The target is a DUF2281 domain-containing protein from Bacteroidota.

Here is its sequence: MPKHNVFIDLPKRELGNVDAVFEINQDDSRLGTITISKGGLDYYPSNAKKPIKINWSQFDSMVKDWNEG

And here is the minibinder we start from: SNKELFEAALEAAREFARRNGASEEDRRLGDRAAEKLRRRVRSRKATIKAIIILQGLYYLLVEDPDFGRSIARRIINQ

Predicted starting complex, target first:
């Protein structure tokens, strides 16, 4: 089987009230998972069982303050 | 590498937006914002932050385009 793209969009559900899950993989390792819903994002680093939760207000603040890190 | 991580996340976000019906114009706006974010991925911490912003942005271009466009323009104009 050829090496296919490592991008798997697991939940393809109706928009509007649907969670989105982004799973980022390279070949043999999990780089992380981000789940997104109406309330914000949960970021799971590769081995984490507990997410870092970011609501949309915090998200807006991250973008507003985005500059050289 | 940090840039490889960012690019993988970007491809996933772009594919999500395209498959879920974000307009071509909105996807191009997102791509311009992504270009700005790409310039800042110089540390692991900055890369993770950029990925979070990136994936939230493309989600919003699908789910709440007005908010998504507002976010994209803010990134582009910084």
């Amino acid at each position: 089987m050829p090496k296919h793209n490592v991008f798997i969009d697991l939940p393809k559900r109706e928009l509007g009230n649907v969670d989105a899950v982004f799973e980022i993989n390279q070949d043999d390792s999990r780089l992380g998972t981000i789940t997104i819903s109406k309330g914000g994002l949960d970021y799971y680093p590769s081995n984490a069982k507990k997410p870092i939760k970011i609501n949309w207000s915090q998200f807006d603040s991250m973008v507003k303050d985005w500059n050289e890190g | 590498s940090n840039k490889e991580l960012f690019e993988a996340a970007l491809e996933a976000a772009r594919e999500f937006a395209r498959r879920n019906g974000a307009s071509e114009e909105d996807r191009r706006l997102g791509d311009r914002a992504a270009e700005k974010l790409r310039r800042r991925v110089r540390s692991r911490k900055a890369t993770i932050k950029a990925i979070i912003i990136l994936q939230g942005l493309y989600y919003l271009l699908v789910e709440d385009p007005d908010f998504g466009r507002s976010i994209a323009r803010r990134i582009i104009n910084q």

Every structure and every effect on binding described here is a computed prediction, with no laboratory measurement behind it.

With the starting binder as our template, we begin with R74→I, in helix 4. The arginine forms a salt bridge with the target's D60 and lies against V63 and K64. For the R74→I variant, the interface is predicted to bind about as well as before. Isoleucine keeps the packing but gives up the salt bridge, while the binder's Q78 gains a hydrogen bond to the target's N67. The charge pair appears dispensable, and we keep the template.

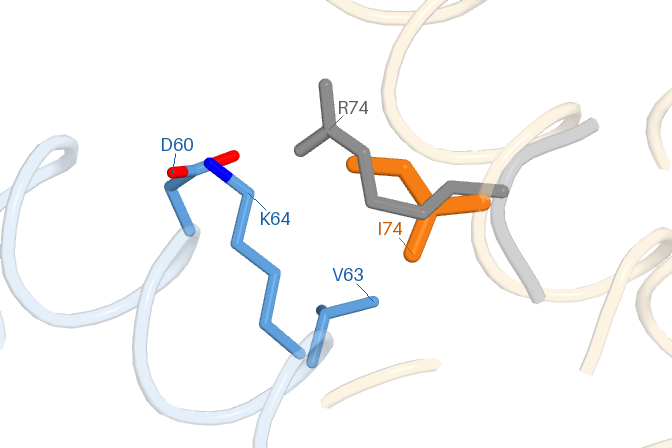
Here is R74→I, with the old side chain in gray, the new one in orange and the target's D60, V63 and K64 in blue. These views use one predicted model apiece and draw its polar contacts as dashes; the discussion ignores those that don't recur across predictions.

Next we combine A9→M, in helix 1, with I53→V, in helix 3. A9 has no lasting contact, while I53 sits against the target's M62, V63 and W66. Under this pair, predicted affinity moves downward. The methionine reaches the target's V6, F22 and I24, and the valine trades M62 for F59. A shorter side chain may fill this hydrophobic patch less well, though either substitution could be responsible.

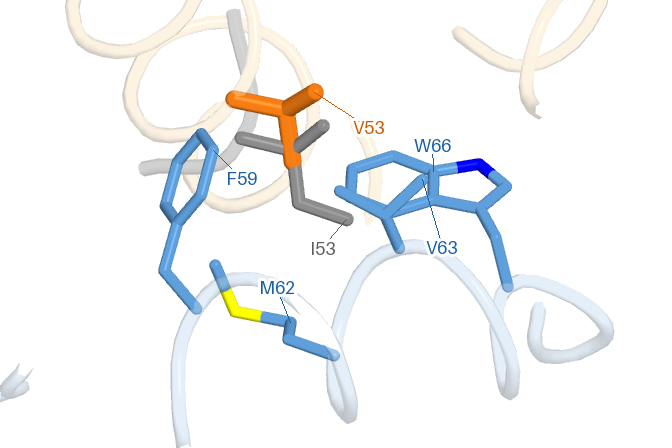
This is I53→V beside the target's F59, M62, V63 and W66.

Now take F16→M, in helix 1, and E63→Q, in helix 3, where the old residues touch the target's A20 and G16 respectively. Against the template, this variant's computed affinity is similar. The methionine settles on the target's I8 and L10, and the glutamine finds no regular partner. One hydrophobic contact may be standing in for another.

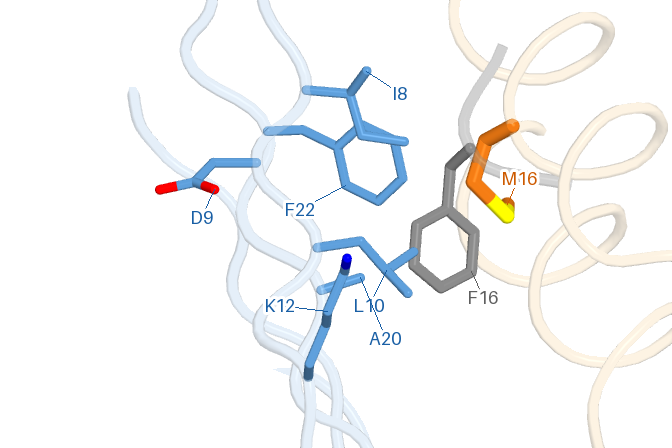
We see F16→M near the target's I8, L10, A20 and F22.

This design pairs L60→T with R74→Y. L60, in helix 3, rests on the target's W56 and F59, and R74 makes the salt bridge to D60. The modelled interaction is essentially unaffected. Threonine holds only W56, while tyrosine lies along the target's V63, K64 and N67. The binder's F67 also picks up F59 and D60, which might offset the smaller residue at 60.

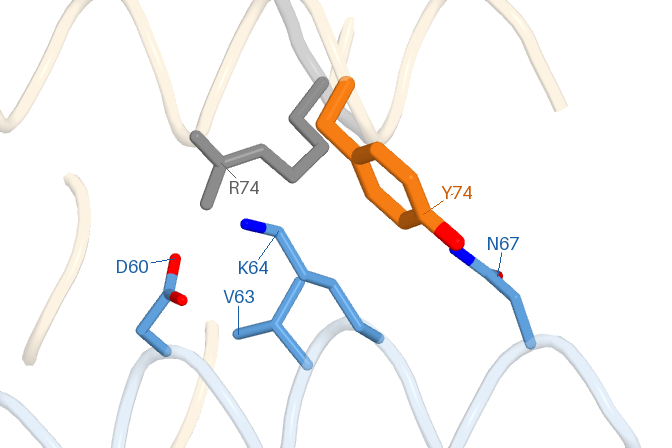
R74→Y is shown with the target's D60, V63, K64 and N67.

E15→K reverses a charge in helix 1, at a position with no consistent target contact. The predicted consequence is preserved binding. The lysine finds no partner either, which is probably why the charge matters little here. A hydrogen bond appears between the binder's N20 and the target's R13, without evident benefit.

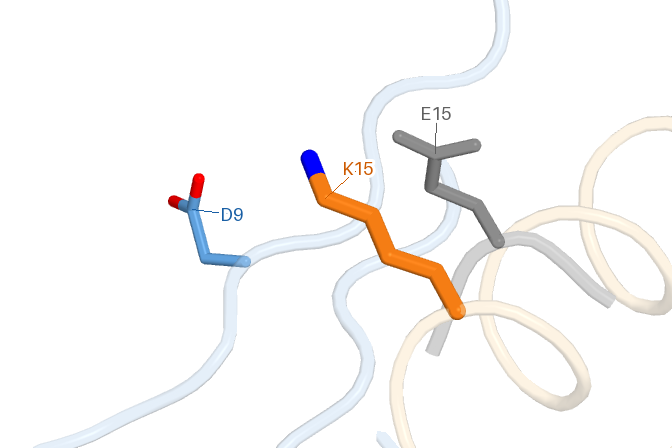
Here is E15→K with the target's D9.

L60→F puts an aromatic ring where leucine meets the target's W56 and F59. For this variant, the interface is predicted to bind worse. The binder cannot be placed reliably, so we have no new contacts to read. Since the smaller threonine is tolerated, at least alongside R74→Y, the ring may simply be too bulky.

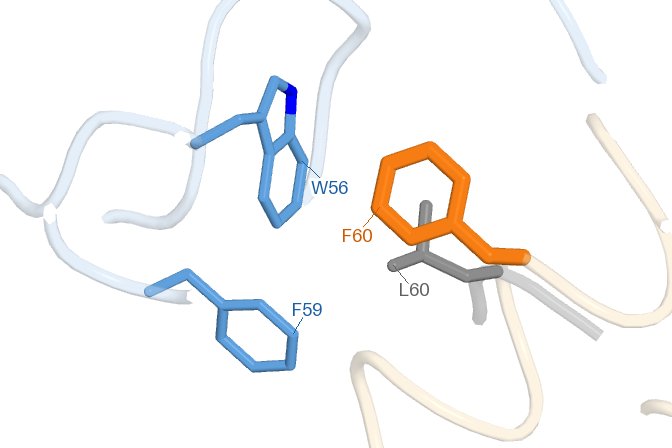
This is L60→F beside the target's W56 and F59.

Staying in helix 3, we make I52→F and Y59→L. I52 nestles against the target's I34, Y43 and M62. Y59 hydrogen-bonds to the backbone of the target's V18 and leans on I36, S37 and W56. Under these substitutions, predicted affinity moves sharply downward. No trustworthy binding arrangement emerges. Crowding at 52 and the loss of the tyrosine's ring and hydroxyl are both plausible causes.

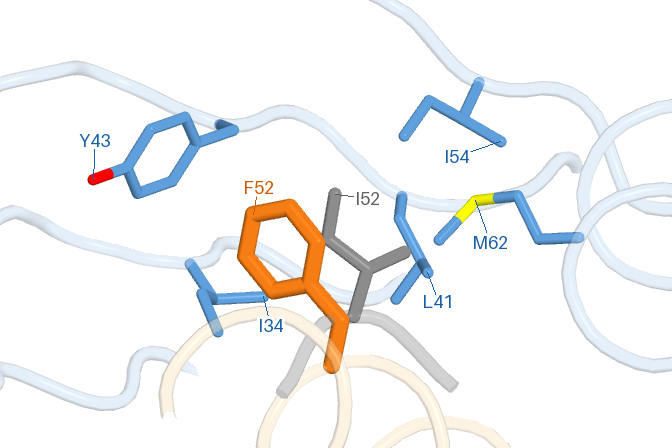
I52→F appears among the target's I34, L41, Y43, I54 and M62.

I52→L and Y59→D replace the same two residues, starting from the same contacts. This variant's computed affinity is far lower than the template's. Again the binder's placement is uncertain. Leucine is a conservative replacement, whereas aspartate brings a charge to a largely hydrophobic spot, so suspicion falls on position 59, although the pair cannot prove it.

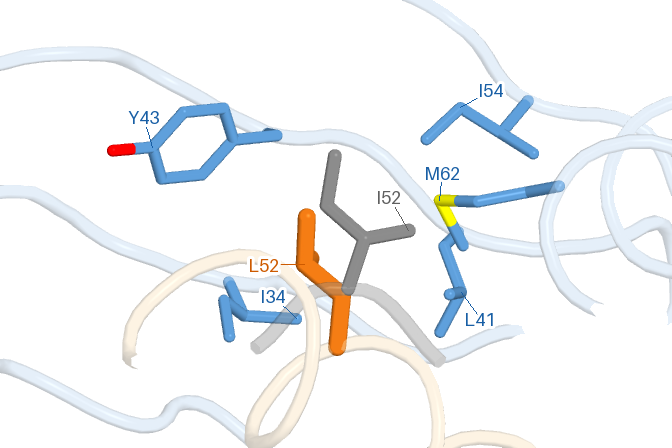
We see I52→L among the target's I34, L41, Y43, I54 and M62.

Over in helix 2, L37→M replaces a leucine that touches the target's W66. The modelled interaction benefits, and this design becomes the template. Methionine touches the same tryptophan, and its flexible chain and polarizable sulfur may fit the ring better. Elsewhere, the binder's L5 and A8 gain the target's H4 and V6 respectively, while R74 loses its packing on V63 and K64, so the benefit need not be purely local.

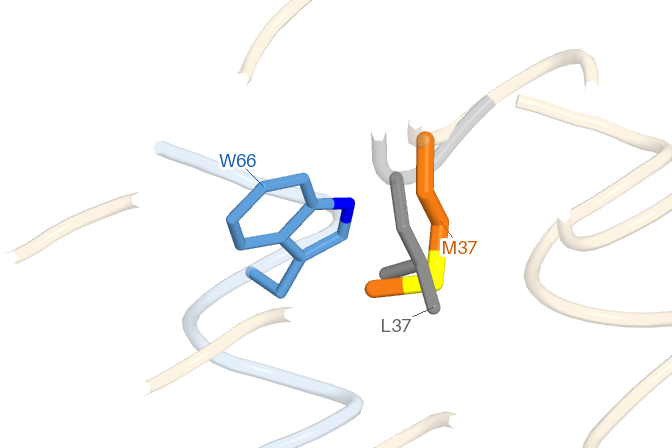
Here is L37→M next to the target's W66.

With M37 in place, we try K49→I and Y59→V, both in helix 3. K49 lies on the target's W66. Y59 now hydrogen-bonds to the target's backbone at V18 and K38, and contacts V18, I36, S37 and W56. The predicted consequence is greatly weakened binding. Isoleucine keeps W66 and adds M62, but valine touches only the target's F22 and I36. Its side chain cannot hydrogen-bond, making the missing tyrosine the likelier cause.

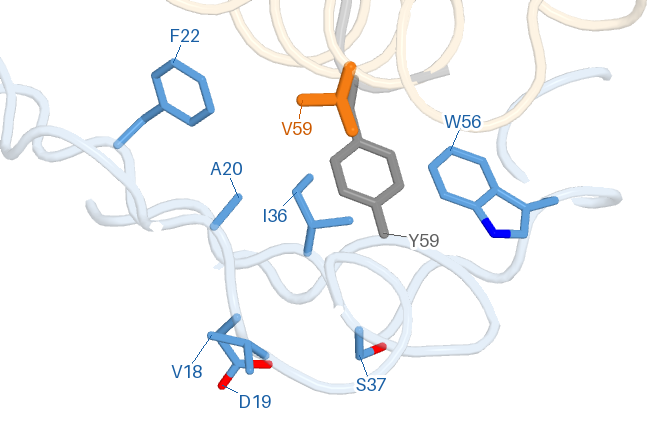
Y59→V is shown with the target's V18, F22, I36, S37 and W56.

S1→A alters the binder's N-terminal residue, which only grazes the target's H4. For this variant, the interface is expected to bind much as before. The alanine makes no persistent contact, and a few contacts elsewhere slip, including that of the binder's L5 with H4. This end of the chain seems to contribute little.

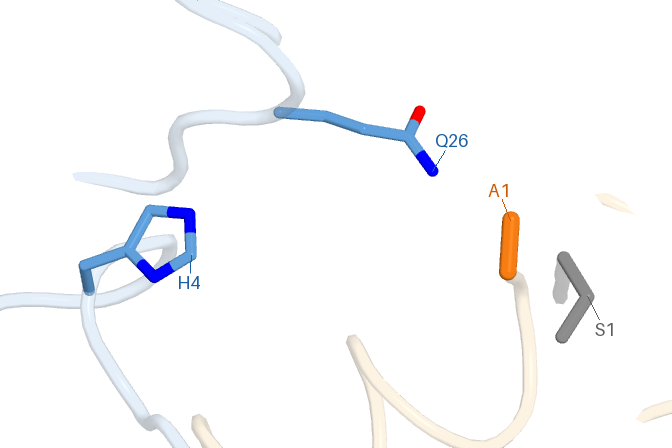
This is S1→A with the target's H4 and Q26.

Now consider A46→T, in helix 3, with I71→Q, in helix 4. A46 just brushes the target's W66, and I71 rests on F59 and V63. Under this pair, predicted affinity hardly moves. Threonine meets W66 more fully, while glutamine keeps V63, loses F59 and hydrogen-bonds to the target's D60. The gains and losses may cancel, and neither substitution is kept.

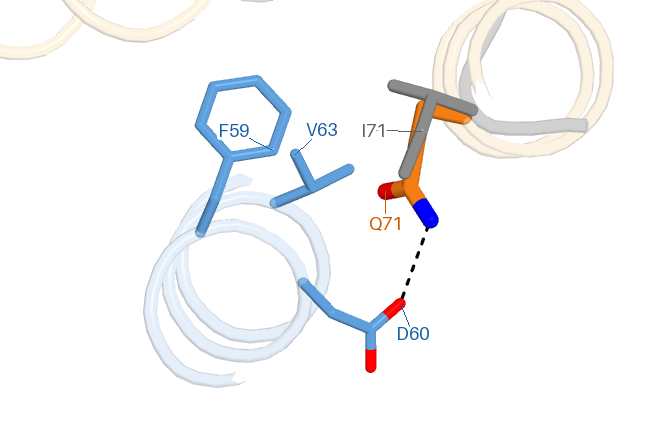
We see I71→Q beside the target's F59, D60 and V63.

A9→W comes together with Y59→M. In this template A9 touches the target's V6, and Y59 has its backbone hydrogen bonds and its packing around the target's I36 and W56. Relative to the template, computed affinity is much lower. Tryptophan spreads over the target's F22, I24, G32, T33 and I34, while the binder's L5 and A8 lose contacts. Methionine retains I36 and W56 without the hydrogen bonds. That loss, displacement of helix 1 by the large ring, or both could explain the result.

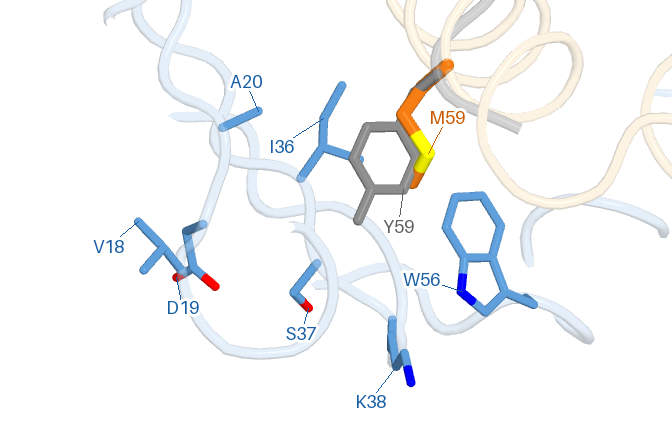
Y59→M appears with the target's V18, I36, S37, K38 and W56.

We turn to Q55→L, in helix 3, and Q78→S, at the C-terminus. Q55 lies against the target's F22, and Q78 against N67. The predicted interaction benefits, and both substitutions join M37 in the template. Leucine contacts the target's I34 as well as F22, and serine stays on N67. Hydrogen bonds also appear from the binder's R40 to the backbone of N67, and from its Y59 to the target's D19. Replacing a polar amide with leucine on a hydrophobic surface is an appealing explanation, but we cannot separate the two substitutions.

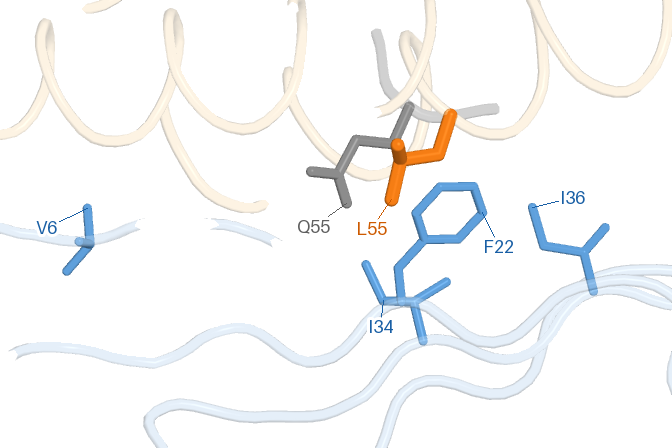
Here is Q55→L among the target's V6, F22, I34 and I36.

On that template we make Y59→N and F67→M. Y59 hydrogen-bonds to the target's D19 and the backbone of K38, and sits against D19, I36, S37 and W56. F67, in helix 4, also touches W56. The computed consequence is severely weakened binding. Methionine keeps W56, but asparagine retains only I36. Although polar, it is probably too short to reach the tyrosine's partners.

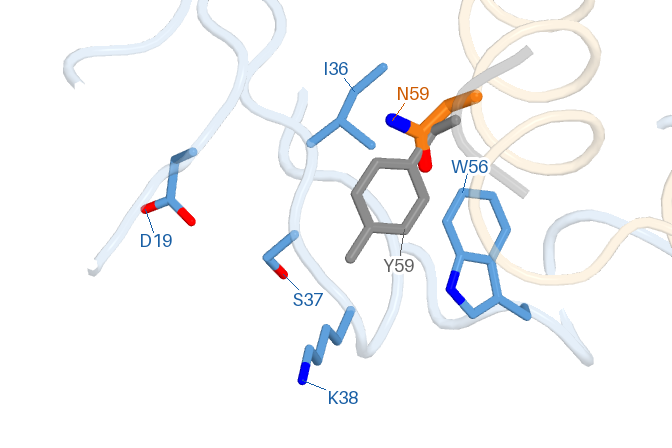
This is Y59→N with the target's D19, I36, S37, K38 and W56.

Another design combines E15→D with R40→F. E15 now rests on the target's L10. R40, in helix 2, lies on the target's W66 and hydrogen-bonds to the backbone of W66 and N67. For this variant, the interface is predicted to bind worse. Aspartate only skims the target's I8, and phenylalanine contacts W66 and N67 without hydrogen bonds. The binder's Y59 also loses D19. The lost polar bonds may be the cost, though shortening residue 15 could contribute.

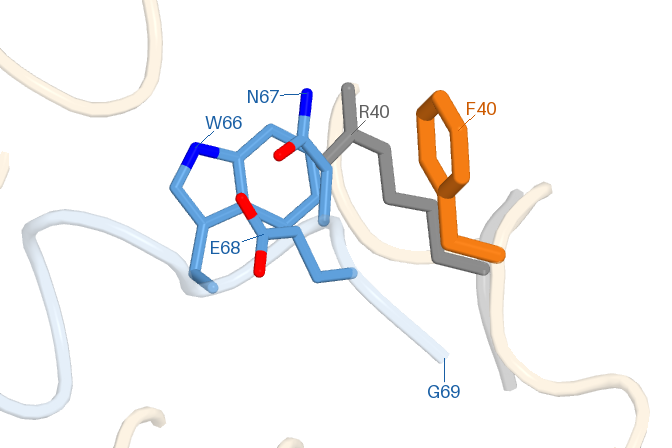
R40→F is shown beside the target's W66, N67, E68 and G69.

Now we take E63→Q alone. In this template the glutamate forms salt bridges with the target's R13 and K38, but also sits near the negatively charged D19. Under E63→Q, predicted affinity stays about level. Glutamine makes no lasting contact, so losing the attraction may be balanced by relieving the repulsion. The template stands.

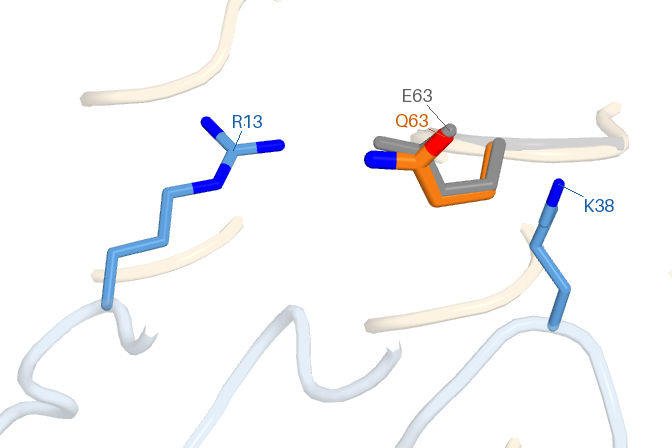
We see E63→Q with the target's R13 and K38.

The best design overall therefore carries L37→M, Q55→L and Q78→S. It is predicted to bind far better than the starting binder, and its interface is modelled with confidence.

Here is its sequence: SNKELFEAALEAAREFARRNGASEEDRRLGDRAAEKMRRRVRSRKATIKAIIILLGLYYLLVEDPDFGRSIARRIINS

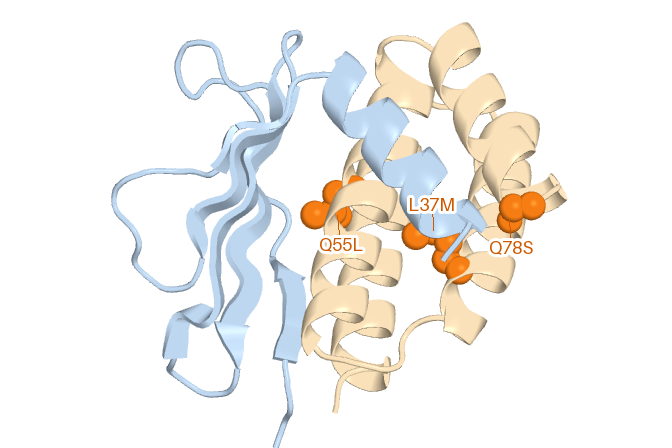
This is the whole final complex, with the target in pale blue, the binder in pale orange and the side chains that differ from the start as orange spheres.

So what does this target want? The predictions favor a hydrophobic face on the binder's helix 3: I52 against the target's Y43 and M62, I53 against M62, V63 and W66, L55 against F22 and I34, and L60 against W56 and F59. They also favor tyrosine at binder position 59, which offers both a ring for packing and a hydroxyl for hydrogen bonding. Every design replacing it is predicted to bind far worse, although each carries a second substitution.

Around that core, the predictions favor methionine at binder position 37 on the target's W66, and probably arginine at 40 to reach the nearby backbone. The binder's helix 1 adds nonpolar contacts with the target's V6, I8, L10 and F22, and helix 4 does so with W56, F59 and V63. Binder positions 1, 16, 63, 71 and 74 tolerate the replacements tried, and the salt bridges look optional. What the predictions advise against is losing Y59, putting a bulky ring at 60 and, less certainly, enlarging residue 9 or shortening residue 53.